# A helical minibinder and its variants against a glutathione S-transferase domain

The starting design was a 68-residue minibinder that laid two helices, joined by a loop, against the C-terminal domain of probable glutathione S-transferase 6 from Caenorhabditis elegans. All structures and outcomes described here are computational predictions, untested by experiment.

Target sequence: NDTEAAEVDAIADQFKDYLNDVSPYLTVLAGFKPGDKDQLRTDVFVPAFKKNFEFFENILASNHSGFFVGNSLTWVDLLISQHVQDILDKDLAVVEEFKKVLAHRKKVQSIDRIQKYIANRPDYPF

Starting binder sequence: MSPLERDFLRDAARLTAKPLNHLAFLERRDEGGADREAYERMRAQYLDLLAVHVAVLRDEMEAKKRAQ

Predicted starting complex, target first:
């Protein structure tokens, strides 16, 4: 429906803005550019992550389905949960305080096809 | 075309557009080209993930059709 589609679009736009904000850190972390990883984490990544994931945490708190929008899986659930898994794999403790974000990742990652992909995918650096 | 199929196609298009925009953003930031191989591996990984995520959306659509 149009209301749910607008909600999905708003969440996706927020996530795009977040990625733009943290890109200086992520590109250094991935090895694309030289830089002071610890300084970028402290000055760029942590503030931007906390600001944006407070927003996502509040959305999940207000939607009892466990999904970001409505009562069923939509594409932003897949987009954001995969990013959260990538952050956890890097052992970045920044996500620990966002309990509903963590529960959402677990819910989405329990989908059989996603579990099979994760189990069989190559071990990528990022 | 059914409403469920229309919703799936819309969601799949939106799902692929956002990661492709992210890849274009990362390409713009790699000015030196020294990390081209690493970037190309990252692009391949994103494309694999997109394919899996589109398949999951299709499975969800198919399940909704059976429930009706």
């Amino acid at each position: 429906n149009d209301t749910e589609a607008a909600e999905v679009d708003a969440i996706a736009d927020q996530f795009k803005d977040y990625l733009n904000d943290v890109s200086p850190y992520l590109t250094v972390l991935a090895g694309f550019k030289p830089g002071d990883k610890d300084q970028l984490r402290t000055d760029v990544f942590v503030p931007a992550f906390k600001k944006n994931f407070e927003f996502f945490e509040n959305i999940l708190a207000s939607n009892h389905s466990g999904f970001f929008v409505g009562n069923s899986l939509t594409w932003v659930d897949l987009l954001i949960s995969q990013h959260v898994q990538d952050i956890l794999d890097k052992d970045l403790a920044v996500v620990e305080e966002f309990k509903k974000v963590l529960a959402h990742r677990k819910k989405v990652q329990s989908i059989d096809r996603i579990q099979k992909y994760i189990a069989n995918r190559p071990d990528y650096p990022f | 075309m059914s409403p469920l199929e229309r919703d799936f196609l819309r969601d799949a298009a939106r799902l692929t557009a956002k990661p492709l925009n992210h890849l274009a953003f990362l390409e713009r930031r790699d000015e030196g080209g020294a990390d081209r191989e690493a970037y190309e591996r990252m692009r391949a990984q994103y494309l694999d993930l997109l394919a899996v995520h589109v398949a999951v959306l299709r499975d969800e659509m198919e399940a909704k059709k059976r429930a009706q």

On binder helix 1, D11, R14, L15 and K18 gathered around target W75, and R14 formed a salt bridge with target D9. On helix 2, L49, V52, H53, V56 and L57 covered a surface that included target L78, Q82, I114 and Y117. Binder M42 rested against target F32 and F126, while binder D59 paired with target R113.

Each variant was made from, and compared with, the best design so far, termed the incumbent. All mutations are in the binder.

## 1. D35G

The loop mutation D35G left predicted binding essentially unchanged. The aspartate had no stable contact with the target, and glycine only grazed target F32, so removing the side chain apparently cost little. The starting design remained the incumbent.

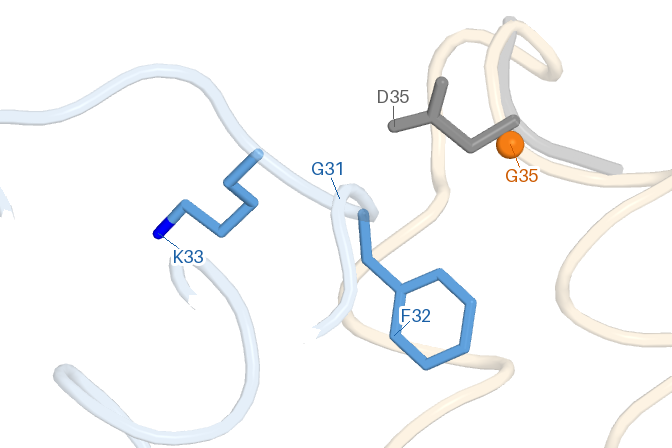
D35G near target G31, F32 and K33, with the old side chain in gray, the new residue in orange and target residues in blue. These views use one predicted model apiece and draw its polar contacts as dashes; the discussion ignores those that don't recur across predictions.

## 2. H53L

With H53L in helix 2, predicted binding was weaker, and the mutation was dropped. Histidine had lain against target L78 and Q82, whereas the leucine variant could not be placed reliably. A site bordered by both an aliphatic side chain and an amide may suit a polar ring better than a pure hydrocarbon.

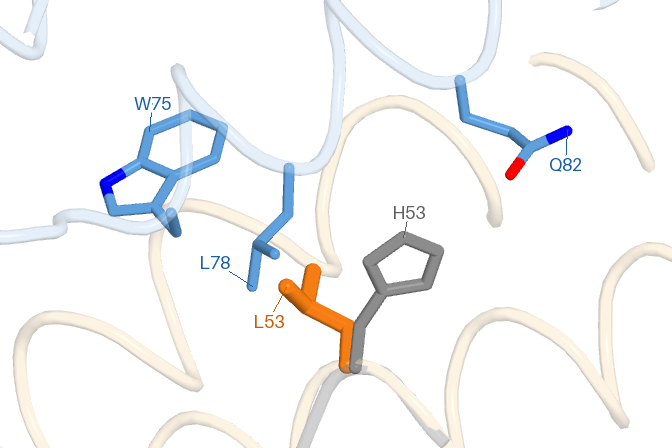
H53L overlaid on the incumbent's pose, with target W75, L78 and Q82.

## 3. K18F

K18F, in helix 1, greatly increased predicted affinity. Lysine had touched target A12 and W75. Phenylalanine kept the W75 contact and also reached target F15, K16, L19 and L79. This patch is mostly hydrophobic, so an aromatic ring probably fills it without the cost of burying a charge. The variant became the incumbent.

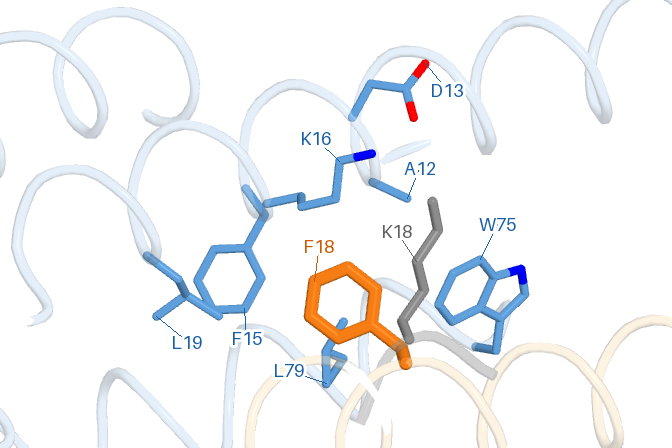
K18F among target A12, F15, K16, L19, W75 and L79.

## 4. L15Y and G33A

Combining L15Y in helix 1 with G33A in the loop sharply reduced predicted binding, and neither was kept. Binder L15 had leaned on target W75, while G33 had no lasting target contact. The variant had no dependable placement. Tyrosine may crowd the tryptophan, or alanine may restrict a loop that needs glycine's flexibility, but the two effects were not separated.

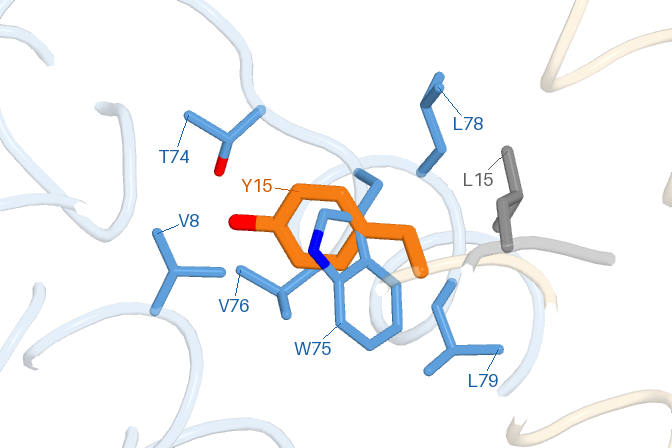
L15Y superimposed on the incumbent's pose, near target T74, W75, L78 and L79.

## 5. R29H

Predicted binding was about the same after R29H in helix 1. Neither the incumbent's arginine nor the new histidine held a steady contact with the target. Binder L23, L26 and A34 picked up contacts with target F32, but these brought no clear benefit, and the mutation was not carried forward.

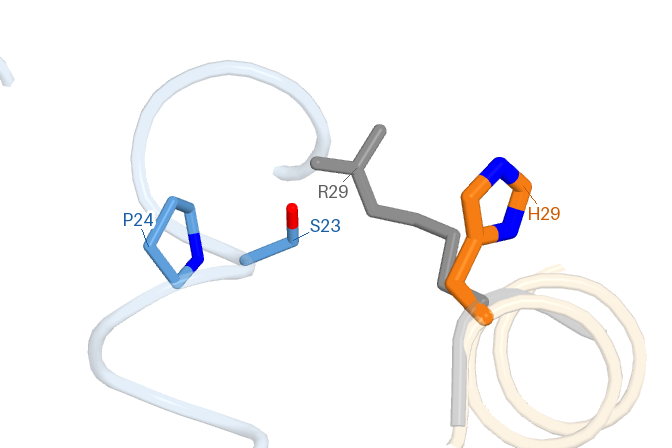
R29H beside target S23 and P24.

## 6. D11Q

The helix 1 mutation D11Q improved predicted binding. Aspartate had simply rested against target W75, whereas glutamine also contacted target T74 and hydrogen-bonded to the W75 backbone. Its longer, neutral side chain plausibly reaches the main chain while sitting more comfortably beside the indole ring. The incumbent now carried K18F and D11Q.

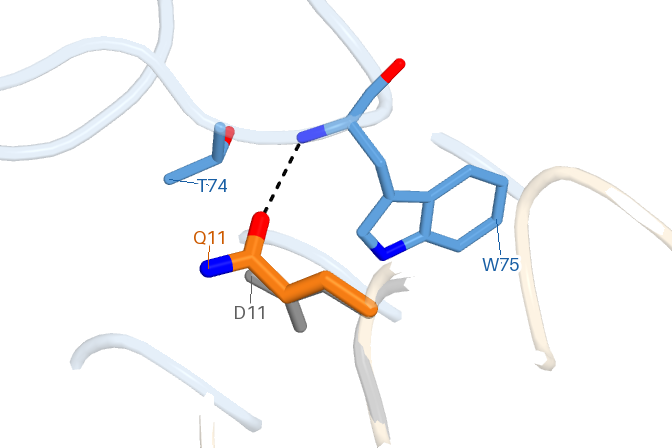
D11Q with target T74 and W75.

## 7. K64F

The variant with K64F, near the end of helix 2, was expected to be a much weaker binder and was set aside. Lysine had only brushed target S72 in the incumbent, yet with phenylalanine the binding pose became uncertain. So slight a contact does not explain so large a loss.

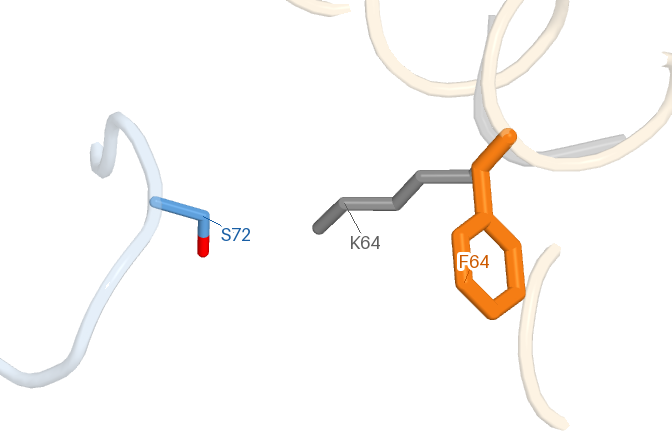
K64F next to target S72.

## 8. D35I and M42R

Predicted affinity fell steeply when D35I in the loop was paired with M42R in helix 2. Binder D35 had no persistent target partner, but M42 had sat against target F32 and F126. No reliable pose emerged for the variant. Replacing a flexible, nonpolar methionine with a charged group beside these rings is a plausible cause, although D35I may have contributed. Both were discarded.

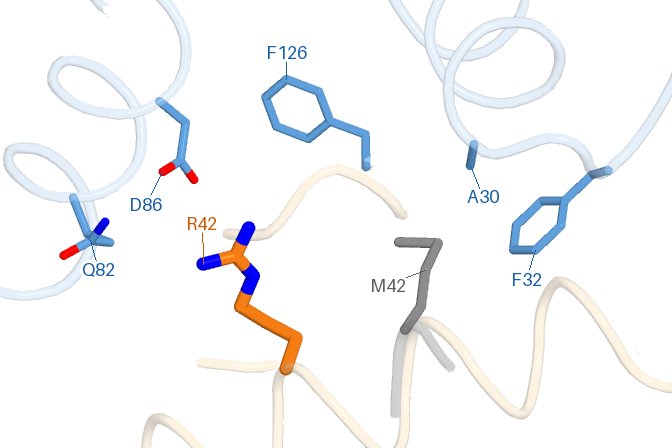
M42R laid onto the incumbent's pose, with target A30, F32, Q82, D86 and F126.

## 9. F25Y

F25Y in helix 1 was predicted to be harmless but offered no clear gain. Phenylalanine had lain against target N20, and tyrosine made only glancing contact with target N20 and S23. The added hydroxyl apparently found no useful hydrogen bond, and the incumbent stood.

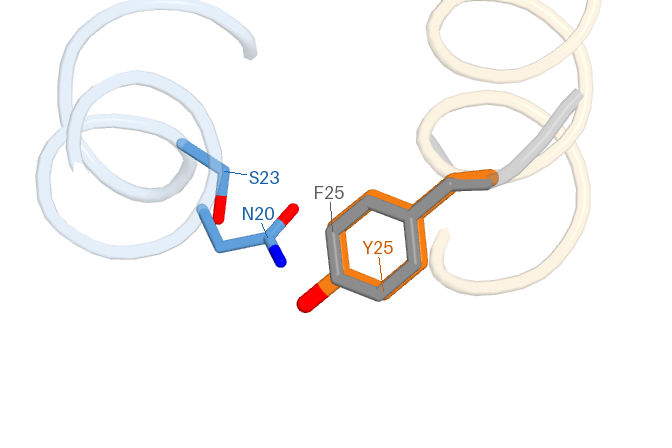
F25Y near target N20 and S23.

## 10. Q11I

Q11I in helix 1 made predicted binding much weaker. Isoleucine still touched target W75 but lost glutamine's backbone hydrogen bond and its contact with target T74. Binder F18 also parted from target W75, and binder H53 from target Q82 and I114. Since aspartate, glutamine and isoleucine all met the tryptophan, glutamine's advantage probably lay in its reach and hydrogen bonding. Q11 was retained.

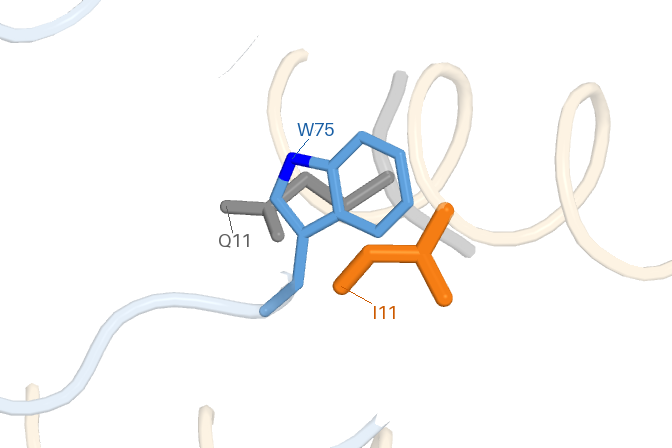
Q11I beside target W75, with the incumbent laid onto the variant's pose.

## 11. H22R

The helix 1 mutation H22R was predicted to be very harmful and was not adopted. Histidine had nestled against target L19, which arginine scarcely reached. In helix 2, H53 lost contact with target Q82 and I114, and E60 with target L73. A long, charged side chain may fit poorly beside the leucine and disturb the seating of both helices.

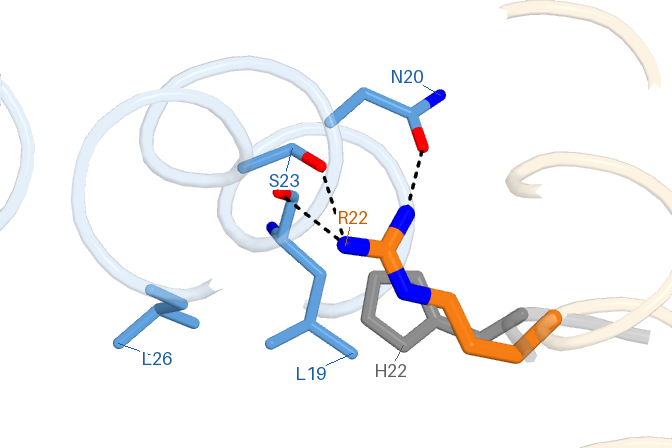
H22R with target L19, N20, S23 and L26.

## 12. A34I and Y46K

Together, A34I in the loop and Y46K in helix 2 strengthened predicted binding. Isoleucine kept alanine's contact with target F32, while neighboring binder D35 gained packing and a backbone-to-backbone hydrogen bond with that residue. Lysine hydrogen-bonded to the backbone of target F126, whereas tyrosine had made no stable contact.

A larger hydrophobic side chain may settle the loop on the ring, and a flexible amine is well suited to reaching a backbone oxygen. Neither mutation was tested alone, so the credit belongs to the pair, and both entered the incumbent.

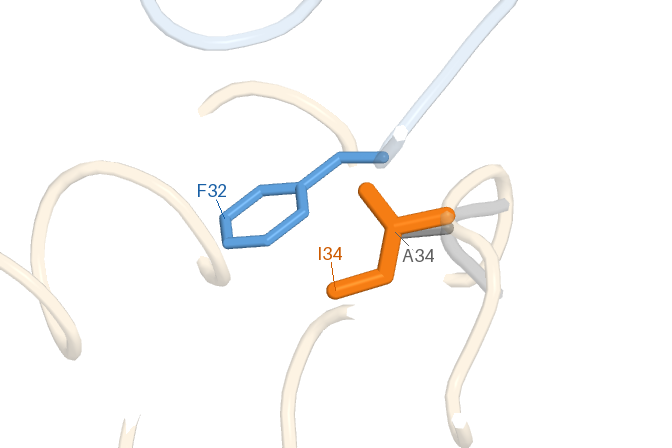
A34I against target F32.

## 13. Q45K

Q45K in helix 2 produced no appreciable change in predicted affinity. Lysine preserved glutamine's contact with target Y124 and added a salt bridge to target D86. The cost of stripping water from the charges may have offset their attraction, as often happens at protein surfaces. The incumbent kept Q45.

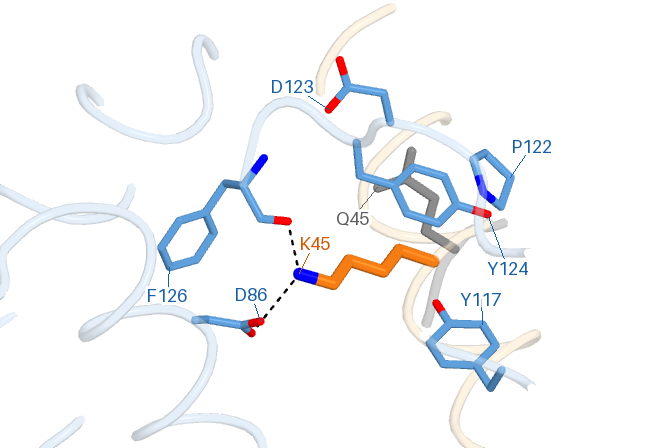
Q45K among target D86, Y117, Y124 and F126.

## 14. F18D and V56K

With F18D in helix 1 and V56K in helix 2, predicted binding was greatly reduced, and the pair was rejected. Binder F18 had occupied the patch around target F15, L19, W75 and L79, and binder V56 had contacted target L78, I111, R113 and I114. The variant could not be positioned with confidence. Both mutations put charge into largely nonpolar sites, and either could account for the loss.

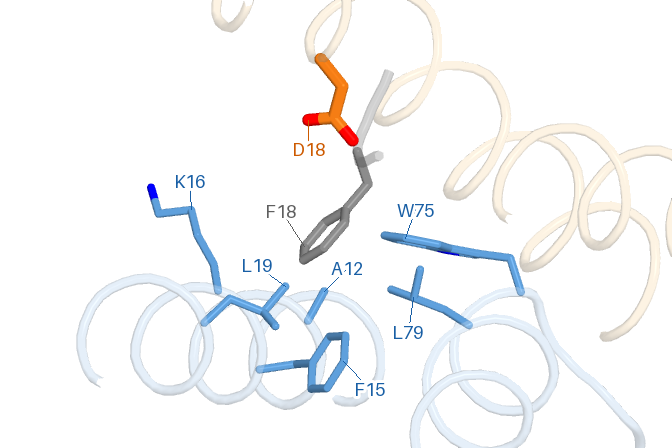
F18D overlaid on the incumbent's pose, with target F15, K16, L19, W75 and L79.

## 15. F25L and V56G

Pairing F25L in helix 1 with V56G in helix 2 caused a large decrease in predicted affinity. Leucine only skimmed target N20, where phenylalanine had packed. Glycine gave up valine's contacts with target L78, I111 and I114 and made only faint contact with target L73 and R113. It probably left a gap and may have loosened the helix, though its effect was not isolated from that of F25L. Neither was kept.

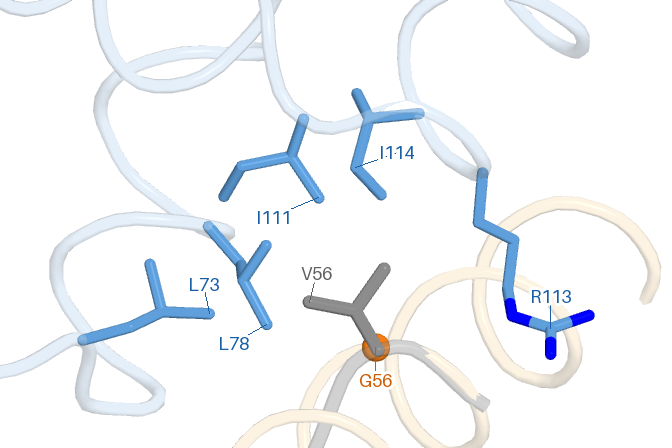
V56G with target L73, L78, I111, R113 and I114.

## 16. E60V

Predicted binding was effectively unchanged by E60V in helix 2. Glutamate and valine both lay against target L73, which binder V56 also touched in the variant. The nonpolar stem of glutamate may already provide what this contact needs, and the incumbent was retained.

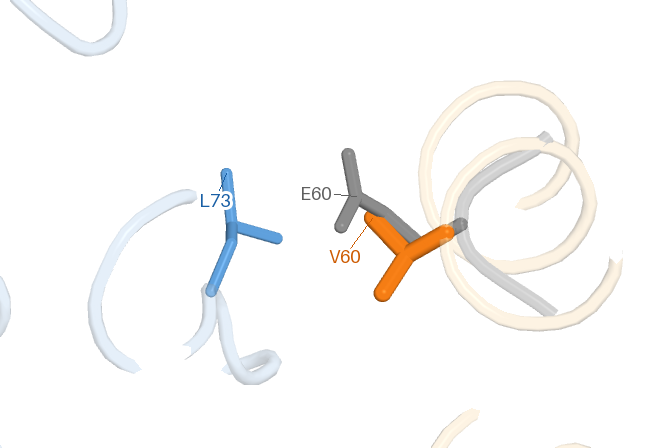
E60V beside target L73.

## The best design

The best design was variant 12, which carried D11Q, K18F, A34I and Y46K. It was expected to be a much stronger binder than the starting design, and its interface was modelled with confidence.

Final binder sequence: MSPLERDFLRQAARLTAFPLNHLAFLERRDEGGIDREAYERMRAQKLDLLAVHVAVLRDEMEAKKRAQ

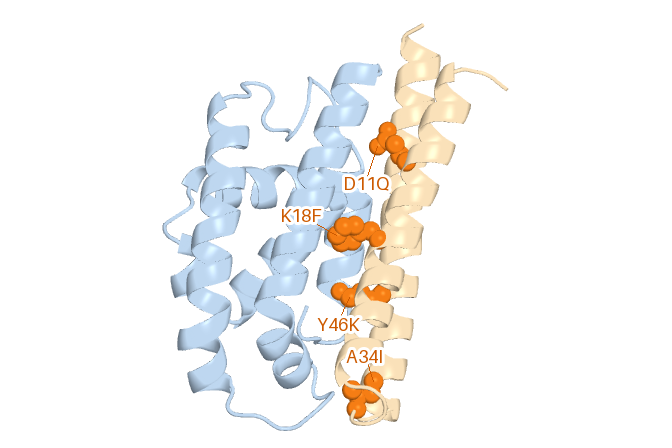
The whole final complex, with the target in pale blue, the binder in pale orange and the side chains that differ from the start as orange spheres.

## What this target wants from a binder

The predictions favor hydrophobic coverage of the surface around target W75. On binder helix 1, this means phenylalanine at position 18, the largest predicted gain, with L15 nearby and H22 against target L19. At the border of this patch they favor glutamine at 11, whose neutral amide reaches the target backbone. The salt bridge from binder R14 to target D9 persisted but was never tested.

On helix 2, the modelled interface rests on a nonpolar V56 against target L78, I111 and I114, a polar H53 beside target Q82, and M42 against target F32 and F126. Binder positions 15, 42 and 56 were changed only alongside other mutations, so their preferences are less certain. Isoleucine at 34 and lysine at 46 are favored as a pair, engaging target F32 and the F126 backbone, respectively.

The predictions argue against charge at binder position 18, arginine at 22, and probably charge at 42 and 56 or glycine at 56. Added hydrophobicity is no general remedy, since isoleucine at 11, leucine at 53 and phenylalanine at 64 all weakened predicted binding. Positions 25, 29, 35, 45 and 60 each tolerated a substitution without benefit, even where a new salt bridge formed.